Shaping a nanobody against PTS system cellobiose-specific component IIB

The nanobody covers a patch of loops and helices on PTS system cellobiose-specific component IIB, a protein from the Terrabacteria group. This surface mixes polar and hydrophobic side chains with exposed backbone.

Target sequence: MTKIVLVCSAGMSTSLLMNKMEEYAQTIHLDLDVVAYPIAEVNEKGQDADVVFLGPQVRFNLNKVQQAFPDKPVEAINIQDYGMMNGKNVVKHALELLEKNRG

Starting nanobody: QVQLQESGGGLVQPGGSLRLSCAASGFTIGDYLMSWVRQAPGEGREWVSGITDGDDVKDYADSVKGRFTIARDNVKNTLYLLMDSLKSDDTAVYYCAKLPSDDEEVPEGEVFSWGQGTQVTVSS

Predicted complex (target, then binder):
Amino acid sequence: MTKIVLVCSAGMSTSLLMNKMEEYAQTIHLDLDVVAYPIAEVNEKGQDADVVFLGPQVRFNLNKVQQAFPDKPVEAINIQDYGMMNGKNVVKHALELLEKNRG
Amino acid sequence: QVQLQESGGGLVQPGGSLRLSCAASGFTIGDYLMSWVRQAPGEGREWVSGITDGDDVKDYADSVKGRFTIARDNVKNTLYLLMDSLKSDDTAVYYCAKLPSDDEEVPEGEVFSWGQGTQVTVSS
């Protein structure tokens, strides 16, 4: 099970991106759990995540969230992937980060 | 109500330049992530460029990097796409797109608010 937490400002505007990520995960037989939460909940909801991604609307919080989770990958999603809902590229990048962090 | 009106398209020769405009009403353009997206005949939509709210971080698709410039004029509430060194592959309808804020609910499958588009045709 790979758990990805997406962090947004207040809502559920990321649902299409999550669907695209799940679609890609199924094609590569990855057991993926992806859920979005508001930035205000990140300290609680990010505890059991393998990767935390920030939506571009909350990217100013990157350093603060990285300090809260120094032992796991925390990044902002690039504008192109988010804007085009490129869930495949987001999942691929998450797997690359996890591979790097296993060492 | 949110409205986006694109203009500035037209017929241009390869190597030419165009400036697209997107006049926004019903919202303050500087408060939202804005993008340009294009669609060639028979193809899906392709993201071209985006600009973030507040700090104006700009990004571009590899196919247009170095040739296109996104800009925002908050006084005129208008988004621009400055296109230089146009190629036939740039032929498409160009749409201005507004990404909703995270506190807005959106219908599934409708992430962006779109304008009607402006046709850009690059032909010798």
């Amino acid at each position: 099970m790979t758990k990805i937490v997406l962090v947004c400002s207040a809502g559920m505007s990321t649902s299409l991106l999550m669907n695209k990520m799940e679609e890609y995960a199924q094609t590569i037989h990855l057991d993926l759990d992806v859920v979005a939460y508001p930035i205000a909940e990140v300290n609680e909801k990010g505890q059991d995540a393998d990767v935390v991604f920030l939506g571009p609307q909350v990217r100013f919080n990157l350093n603060k969230v990285q300090q809260a989770f120094p032992d796991k990958p925390v990044e902002a999603i690039n504008i192109q992937d988010y804007g085009m809902m490129n869930g495949k590229n987001v999942v691929k990048h998450a797997l690359e980060l996890l591979e790097k962090n296993r060492g | 109500q949110v409205q986006l009106q694109e203009s500035g398209g037209g017929l241009v020769q390869p190597g030419g330049s165009l400036r697209l405009s997107c006049a926004a009403s019903g919202f303050t353009i500087g408060d939202y992530l804005m993008s340009w997206v294009r669609q060639a005949p028979g193809e899906g939509r392709e993201w071209v460029s985006g600009i973030t709210d507040g700090d104006d971080v700009k990004d571009y698709a590899d196919s247009v990097k170095g040739r296109f410039t996104i800009a925002r004029d908050n006084v005129k509430n208008t988004l621009y796409l400055l296109m230089d060194s146009l190629k036939s592959d740039d032929t498409a309808v160009y749409y201005c797109a507004k990404l909703p804020s995270d506190d807005e609910e959106v219908p599934e499958g409708e992430v962006f608010s779109w304008g009607q588009g402006t046709q850009v045709t690059v032909s010798s």

Every structure and outcome here is a computed prediction, and none comes from measurement. Numbering is sequential along each chain and follows no antibody scheme. Target residues are labelled as such, and all others belong to the nanobody.

At the start, CDR2 meets target R59, framework W47 rests against target I79, Q80 and M84, and D102 in CDR3 reaches the loop around target G11. Each candidate is made from, and compared with, the working design, meaning the best so far.

1. Q: Is predicted binding better or worse with T52V and F112H? A: Better. In CDR2, V52 gives up threonine's hydrogen bond to target R59 and sits against target Q57 and I79. In CDR3, F112 only leans on target G83, whereas H112 hydrogen-bonds to its backbone and touches target M84. The pose shifts, bringing framework V37 against target M84 and breaking the salt bridge from D55 to target R59. Either change may supply the gain, and both are kept.

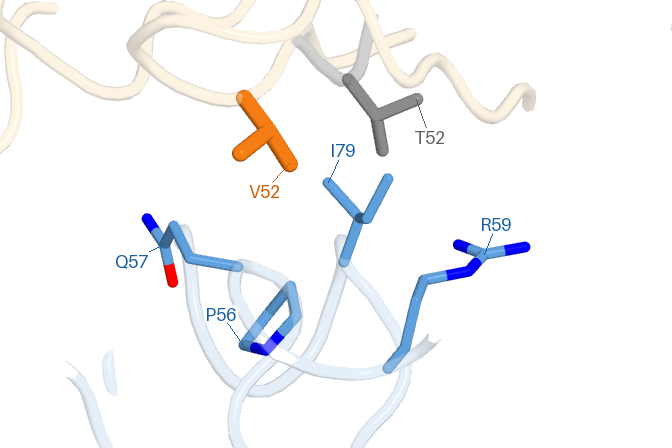
T52V is shown with the old side chain gray, the new one orange, and target P56, Q57, R59 and I79 blue. In every panel, a dashed line is a polar contact in that particular model; the text goes by what most predictions agree on, which may be fewer bonds.

2. Q: Is the V52T and V111L candidate expected to bind worse? A: Yes, worse. Beforehand, V52 contacts target Q57 and I79, and V111 in CDR3 grazes target K20. The candidate cannot be placed reliably, so its contacts are unknown. Returning a hydroxyl to the neighbourhood of target I79 may be part of the cost.

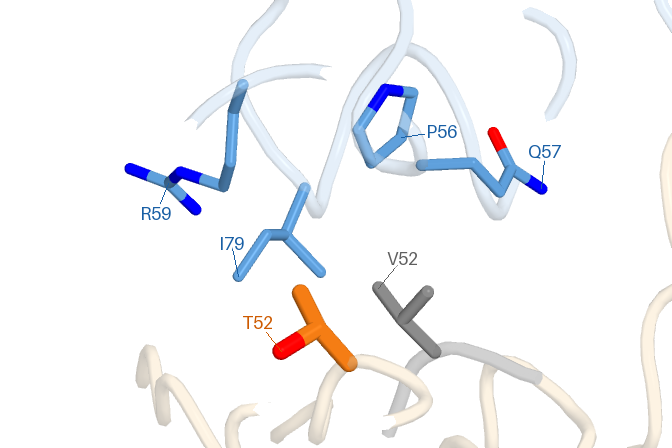
V52T is shown with target P56, Q57, R59 and I79.

3. Q: What happens to modelled binding if we go with K58Y? A: It gets weaker. K58 in CDR2 only brushes target I79, and the tyrosine version has no dependable pose. The contacts do not explain the loss.

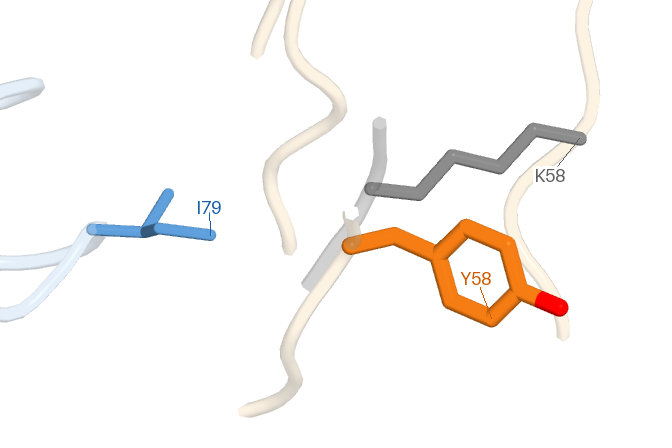
K58Y is shown beside target I79.

4. Q: Relative to the working design, would V57L, S101H and D102E be expected to raise or lower binding? A: Raise it, most likely. L57 in CDR2 keeps valine's contact with target R59 and adds target I79, while H101 in CDR3, like serine, only skims the surface. Both D102 and E102 hydrogen-bond to the backbone of target T14 and S15, at the start of a helix, where free NH groups typically welcome a carboxylate. The longer glutamate moves a side-chain bond from target T14 to S15 and adds a backbone bond with target G11. All three changes carry forward, with their separate shares unknown.

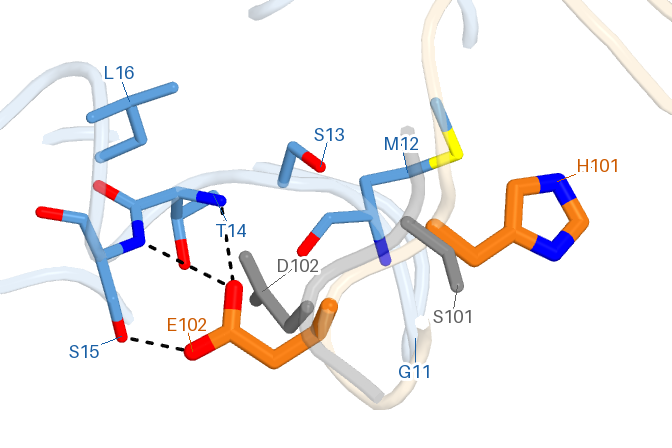
D102E and S101H are shown with target G11 through L16.

5. Q: Where does the D55T candidate stand against the working design in predicted binding? A: Ahead of it. By now D55 in CDR2 has no steady partner, and T55 lightly touches target Q57. Neighbouring D53 gains contact with that glutamine, although E102 loses its backbone bond with target G11. Removing an unpaired charge may help CDR2 settle. D55T is kept.

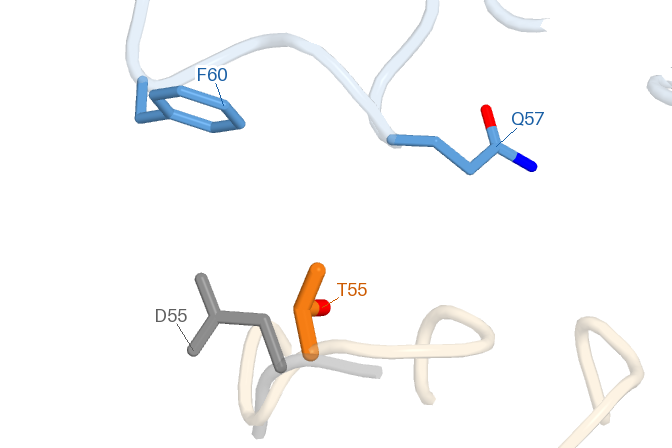
D55T is shown with target Q57 and F60.

6. Q: Is computed binding better or worse with V52L, D53P and H112F? A: Far worse. In the working design, V52 nestles among target P56, Q57 and I79, D53 hydrogen-bonds to target Q57, and H112 bonds to the backbone of target G83. No trustworthy pose emerges afterwards. Phenylalanine cannot make histidine's bond and leucine may crowd its site, but neither effect is isolated.

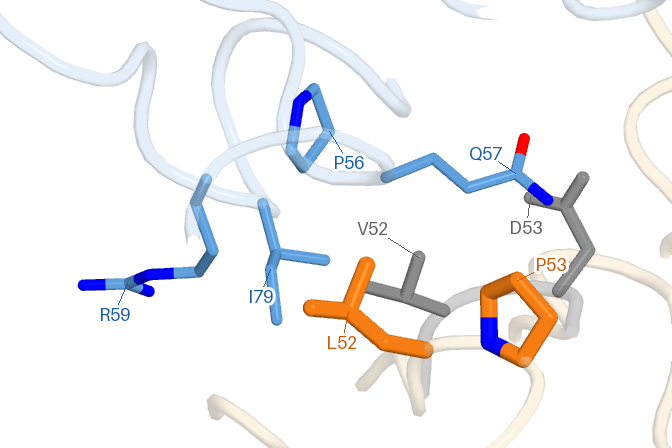
V52L and D53P are shown with target P56, Q57, R59 and I79.

7. Q: Is the D53P and G109S candidate predicted to bind worse? A: Yes, much worse. P53 holds target Q57 through a backbone hydrogen bond in place of aspartate's bond, and position 109 in CDR3 has no steady contact either way. E108 gains a salt bridge to target K20, but the bonds from P100 to target S13 and from E102 to target S15 disappear. A disturbed CDR3 may account for the drop.

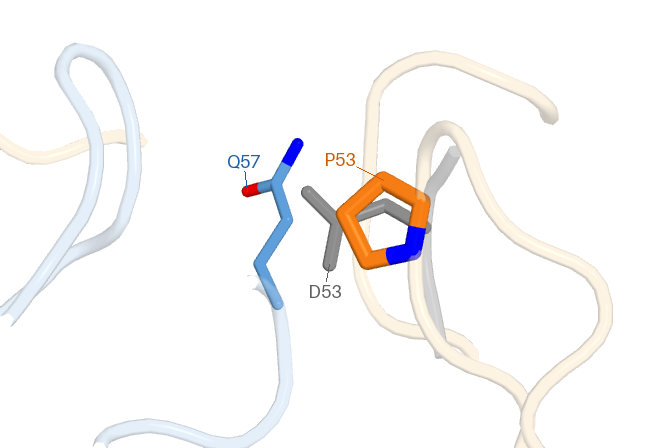
D53P is shown beside target Q57.

8. Q: What happens to predicted binding with E102P? A: It gets much weaker. The hydrogen bonds from E102 to target T14 and S15 give way to simple contact between proline and target M12. This lone change suggests that the start of the target helix needs a hydrogen-bond acceptor, which proline's side chain lacks.

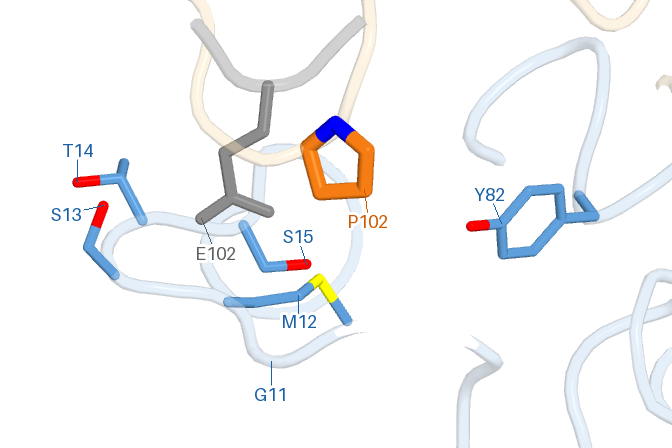
E102P is shown with target G11 through S15 and Y82.

9. Q: Would S35P and H101L be expected to raise or lower binding? A: Lower it, most likely by a lot. Position 35 in CDR1 trades a faint touch on target M84 for one on target G83, and L101 skims target G11 and S13 just as histidine does. These contacts explain little, though proline might strain the nanobody's own strand.

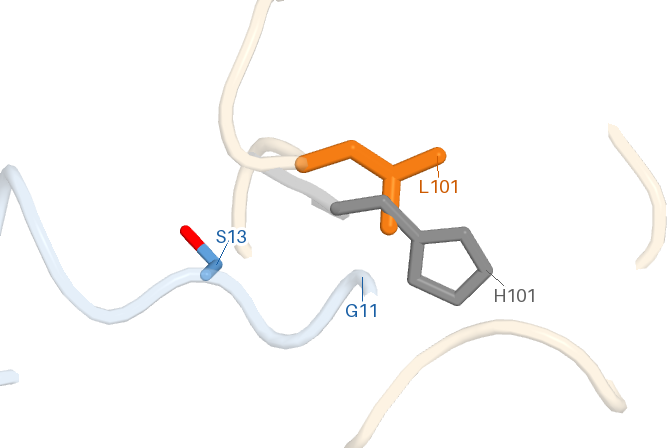
H101L is shown with target G11 and S13.

10. Q: Where does the L33S and L57V candidate stand in modelled binding? A: Far behind the working design. L33 in CDR1 lies against target G83, while the small, polar serine only grazes target Y82. V57 keeps target R59 and also reaches target I79, which W47 loses. Reduced hydrophobic cover is a plausible cause.

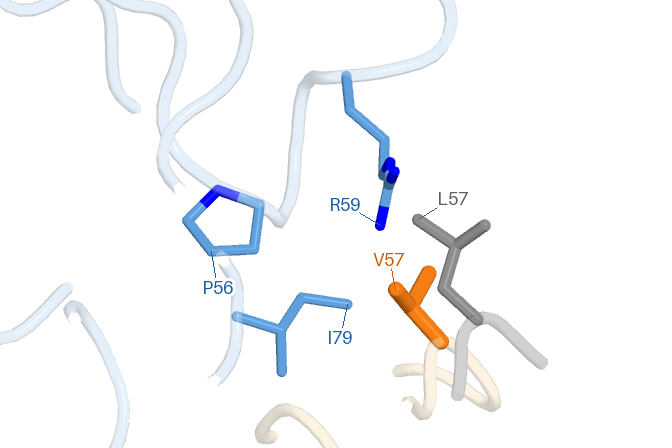
L57V is shown with target P56, R59 and I79.

11. Q: Is predicted binding better or worse with V52D and L99F? A: Far worse. V52 sits among target P56, Q57 and I79, and L99 in CDR3 against target S13, Y82 and M85. Where their replacements lie is uncertain. A charge in a largely nonpolar site could be costly, as could a bulky ring in leucine's space.

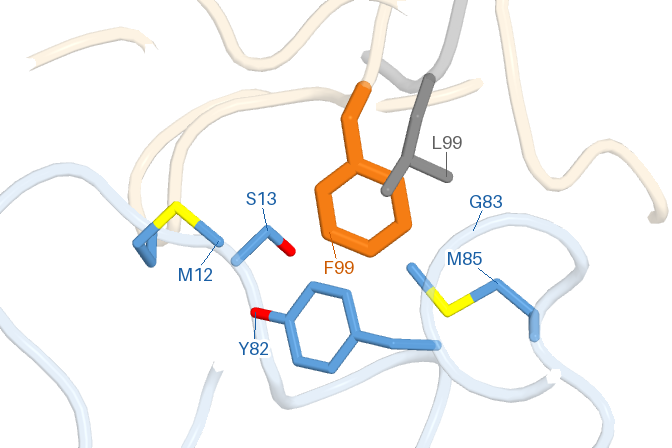
L99F is shown with target M12, S13, Y82, G83 and M85.

12. Q: Is the candidate with S35L, V52S and V111Y expected to bind worse? A: Yes, worse. L35 meets target G83, where serine only grazes target M84. Y111 keeps valine's contacts with target L16 and M85 and bonds to the backbone of target S13. However, S52 retains just a trace of valine's packing, the pose shifts, and D53 loses its bond to target Q57. The losses in CDR2 may outweigh the gains.

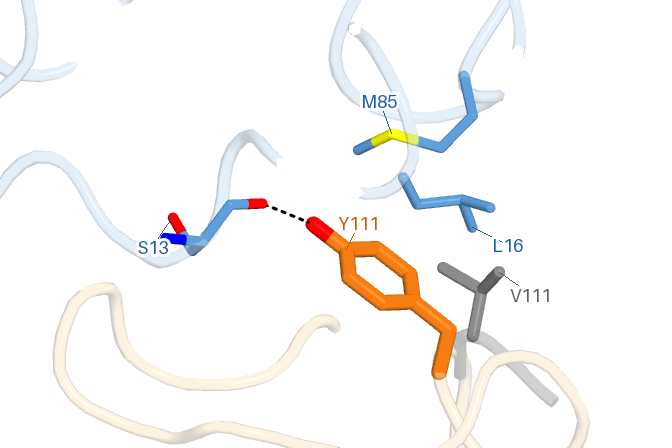
V111Y is shown with target S13, L16 and M85, with the old binder laid onto the new pose.

13. Q: What happens to computed binding if we go with L57H and H101T? A: It weakens sharply. H57 keeps leucine's contact with target R59 and adds target I79, while position 101 stays marginal, near target S13. Nothing in these contacts accounts for so large a fall.

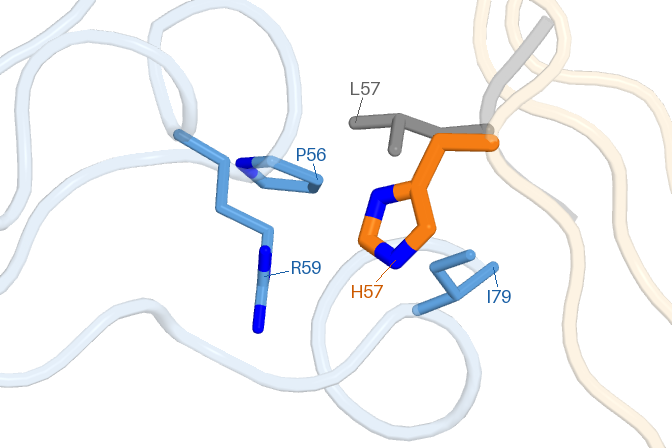
L57H is shown with target P56, R59 and I79.

14. Q: Would G50E be expected to raise or lower binding? A: Lower it greatly, in all likelihood. G50 in CDR2 lies just within reach of target I79, and the candidate finds no convincing pose. There is probably little room for a long, charged side chain beside this hydrophobic residue.

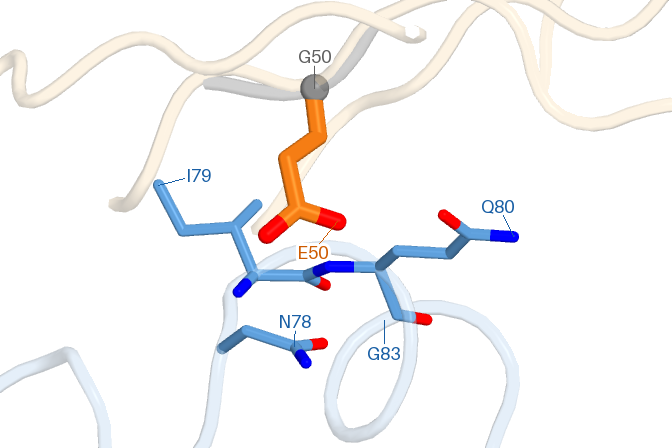
G50E is laid onto the earlier design's pose, with target N78, I79, Q80 and G83.

15. Q: Where does the D59Y and E102N candidate stand in predicted binding? A: Far behind the working design. Y59 in CDR2 keeps aspartate's contact with target I79, reaches target R59 and bonds to the backbone of target P56. N102, like glutamate, bonds to the backbone of target T14 and S15, but it carries no charge. Meanwhile V52 loses target I79. Crowding by tyrosine or the missing charge could be responsible.

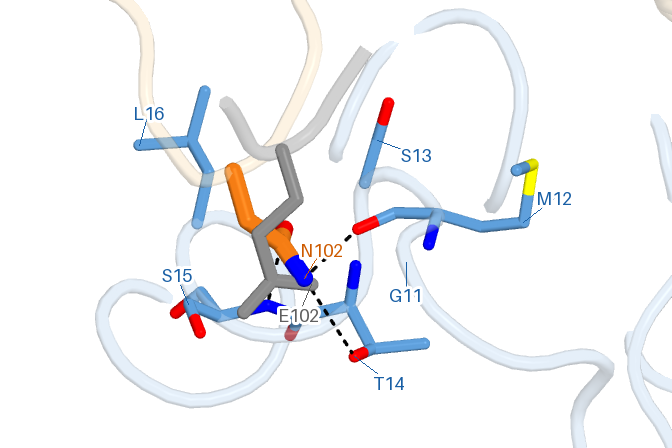
E102N is shown with target G11 through L16.

16. Q: Is modelled binding better or worse with S35F, T55E and L57Y? A: Worse. F35 turns serine's faint touch into contact with target G83 and M84, and Y57 extends beyond target R59 to target P56 and I79. E55 loses threonine's light touch on target Q57, D53 also lets go of it, and P100 loses its bond to target S13. The added bulk may come at the expense of polar contacts.

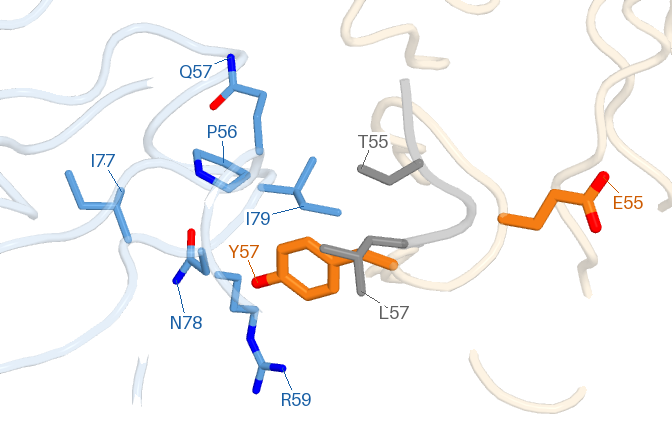
L57Y and T55E are shown with target P56, Q57, R59 and I77 through I79.

17. Q: Is the candidate with S35F, L99V and E102D predicted to bind worse? A: No, about equally. F35 again reaches target G83 and M84, while V99 exchanges leucine's contacts with target S13, Y82 and M85 for target G83. D102 preserves the charge and the bonds to target T14 and S15. Gains and losses may cancel, and the working design stays as it is.

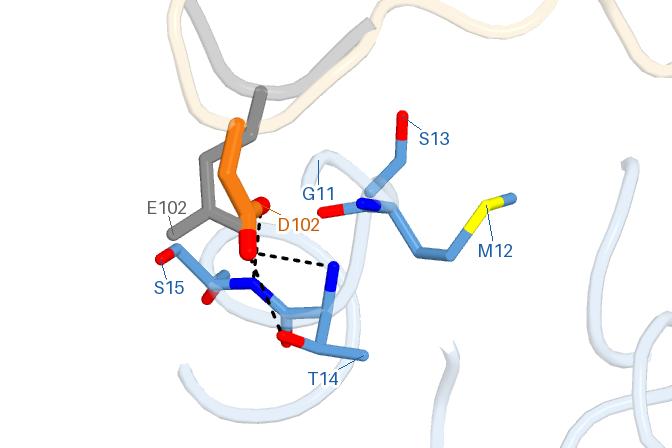
E102D is shown with target G11 through S15.

18. Q: What happens to predicted binding with I51T, D53P, G109S and V111P? A: It improves. T51 in CDR2 and S109 gain light touches on target I79 and K20, respectively. P53 replaces aspartate's bond to target Q57 with a backbone bond, and P111 keeps target L16 but gives up target M85. E102 regains its backbone bond with target G11, and E108 bonds to target N19. Since D53P and G109S fare badly as a pair in candidate 7, I51T, V111P or both appear to make the difference, perhaps by reshaping the loops. All four changes are kept.

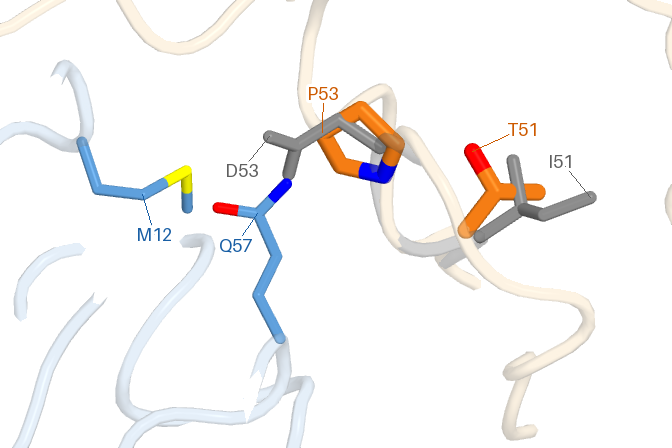
D53P and I51T are shown with target M12 and Q57.

19. Q: Would G50W, L99M and H112W be expected to raise or lower binding? A: Lower it, most likely by a wide margin. W50 presses on target I79, which glycine hardly reaches. M99 keeps target Y82 but swaps target M85 for M12, and W112 keeps the bond to target G83 but leaves target M84. The pose shifts, parting L33 from target G83, V37 from target M84 and V52 from target P56. The large rings may push the nanobody out of place.

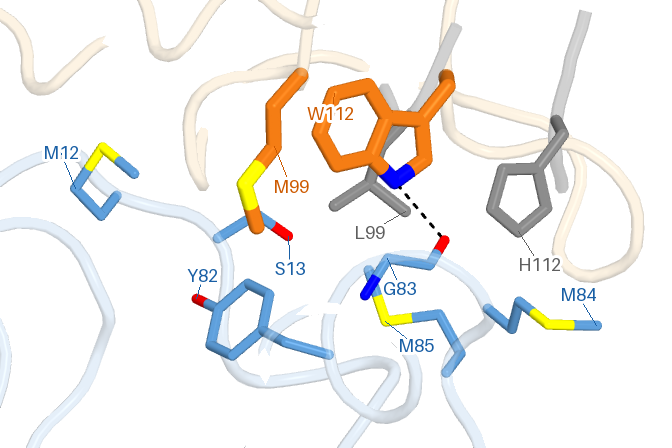
L99M and H112W are shown with target M12, S13 and Y82 through M85.

The best design overall is candidate 18, which is predicted to bind far better than the start. It carries I51T, T52V, D53P, D55T, V57L, S101H, D102E, G109S, V111P and F112H.

Final nanobody: QVQLQESGGGLVQPGGSLRLSCAASGFTIGDYLMSWVRQAPGEGREWVSGTVPGTDLKDYADSVKGRFTIARDNVKNTLYLLMDSLKSDDTAVYYCAKLPHEDEEVPESEPHSWGQGTQVTVSS

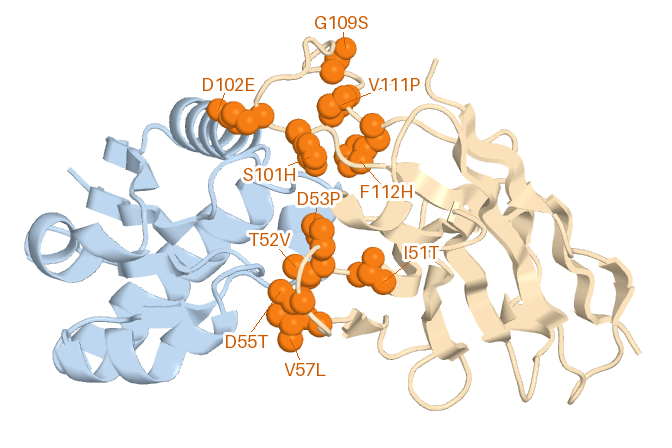
The final complex is shown with the target pale blue, the binder pale orange, and side chains that differ from the start as orange spheres.

The predictions favor a carboxylate at position 102, facing the backbone of target T14 and S15. Glutamate serves, and aspartate is tolerated in one combination. Along target I79 to M85, they favor hydrophobic cover from L33, V37, W47 and L99, with histidine at 112 both bonding to target G83 and touching target M84. Around target P56, Q57 and R59, they favor compact, nonpolar valine at 52, leucine at 57, neutral threonine at 55 and a hydrogen bond from position 53. E108 and P111 complete the interface at target L16.

The clearest things to avoid, each tested alone, are proline at 102, glutamate at 50 and tyrosine at 58. Combined changes also argue, less directly, against polar residues at 33 and 52 and against added aromatic bulk in CDR2. A larger side chain often gains contacts while its neighbours lose theirs, so the predictions favor side chains that fit while leaving the surrounding interface in place.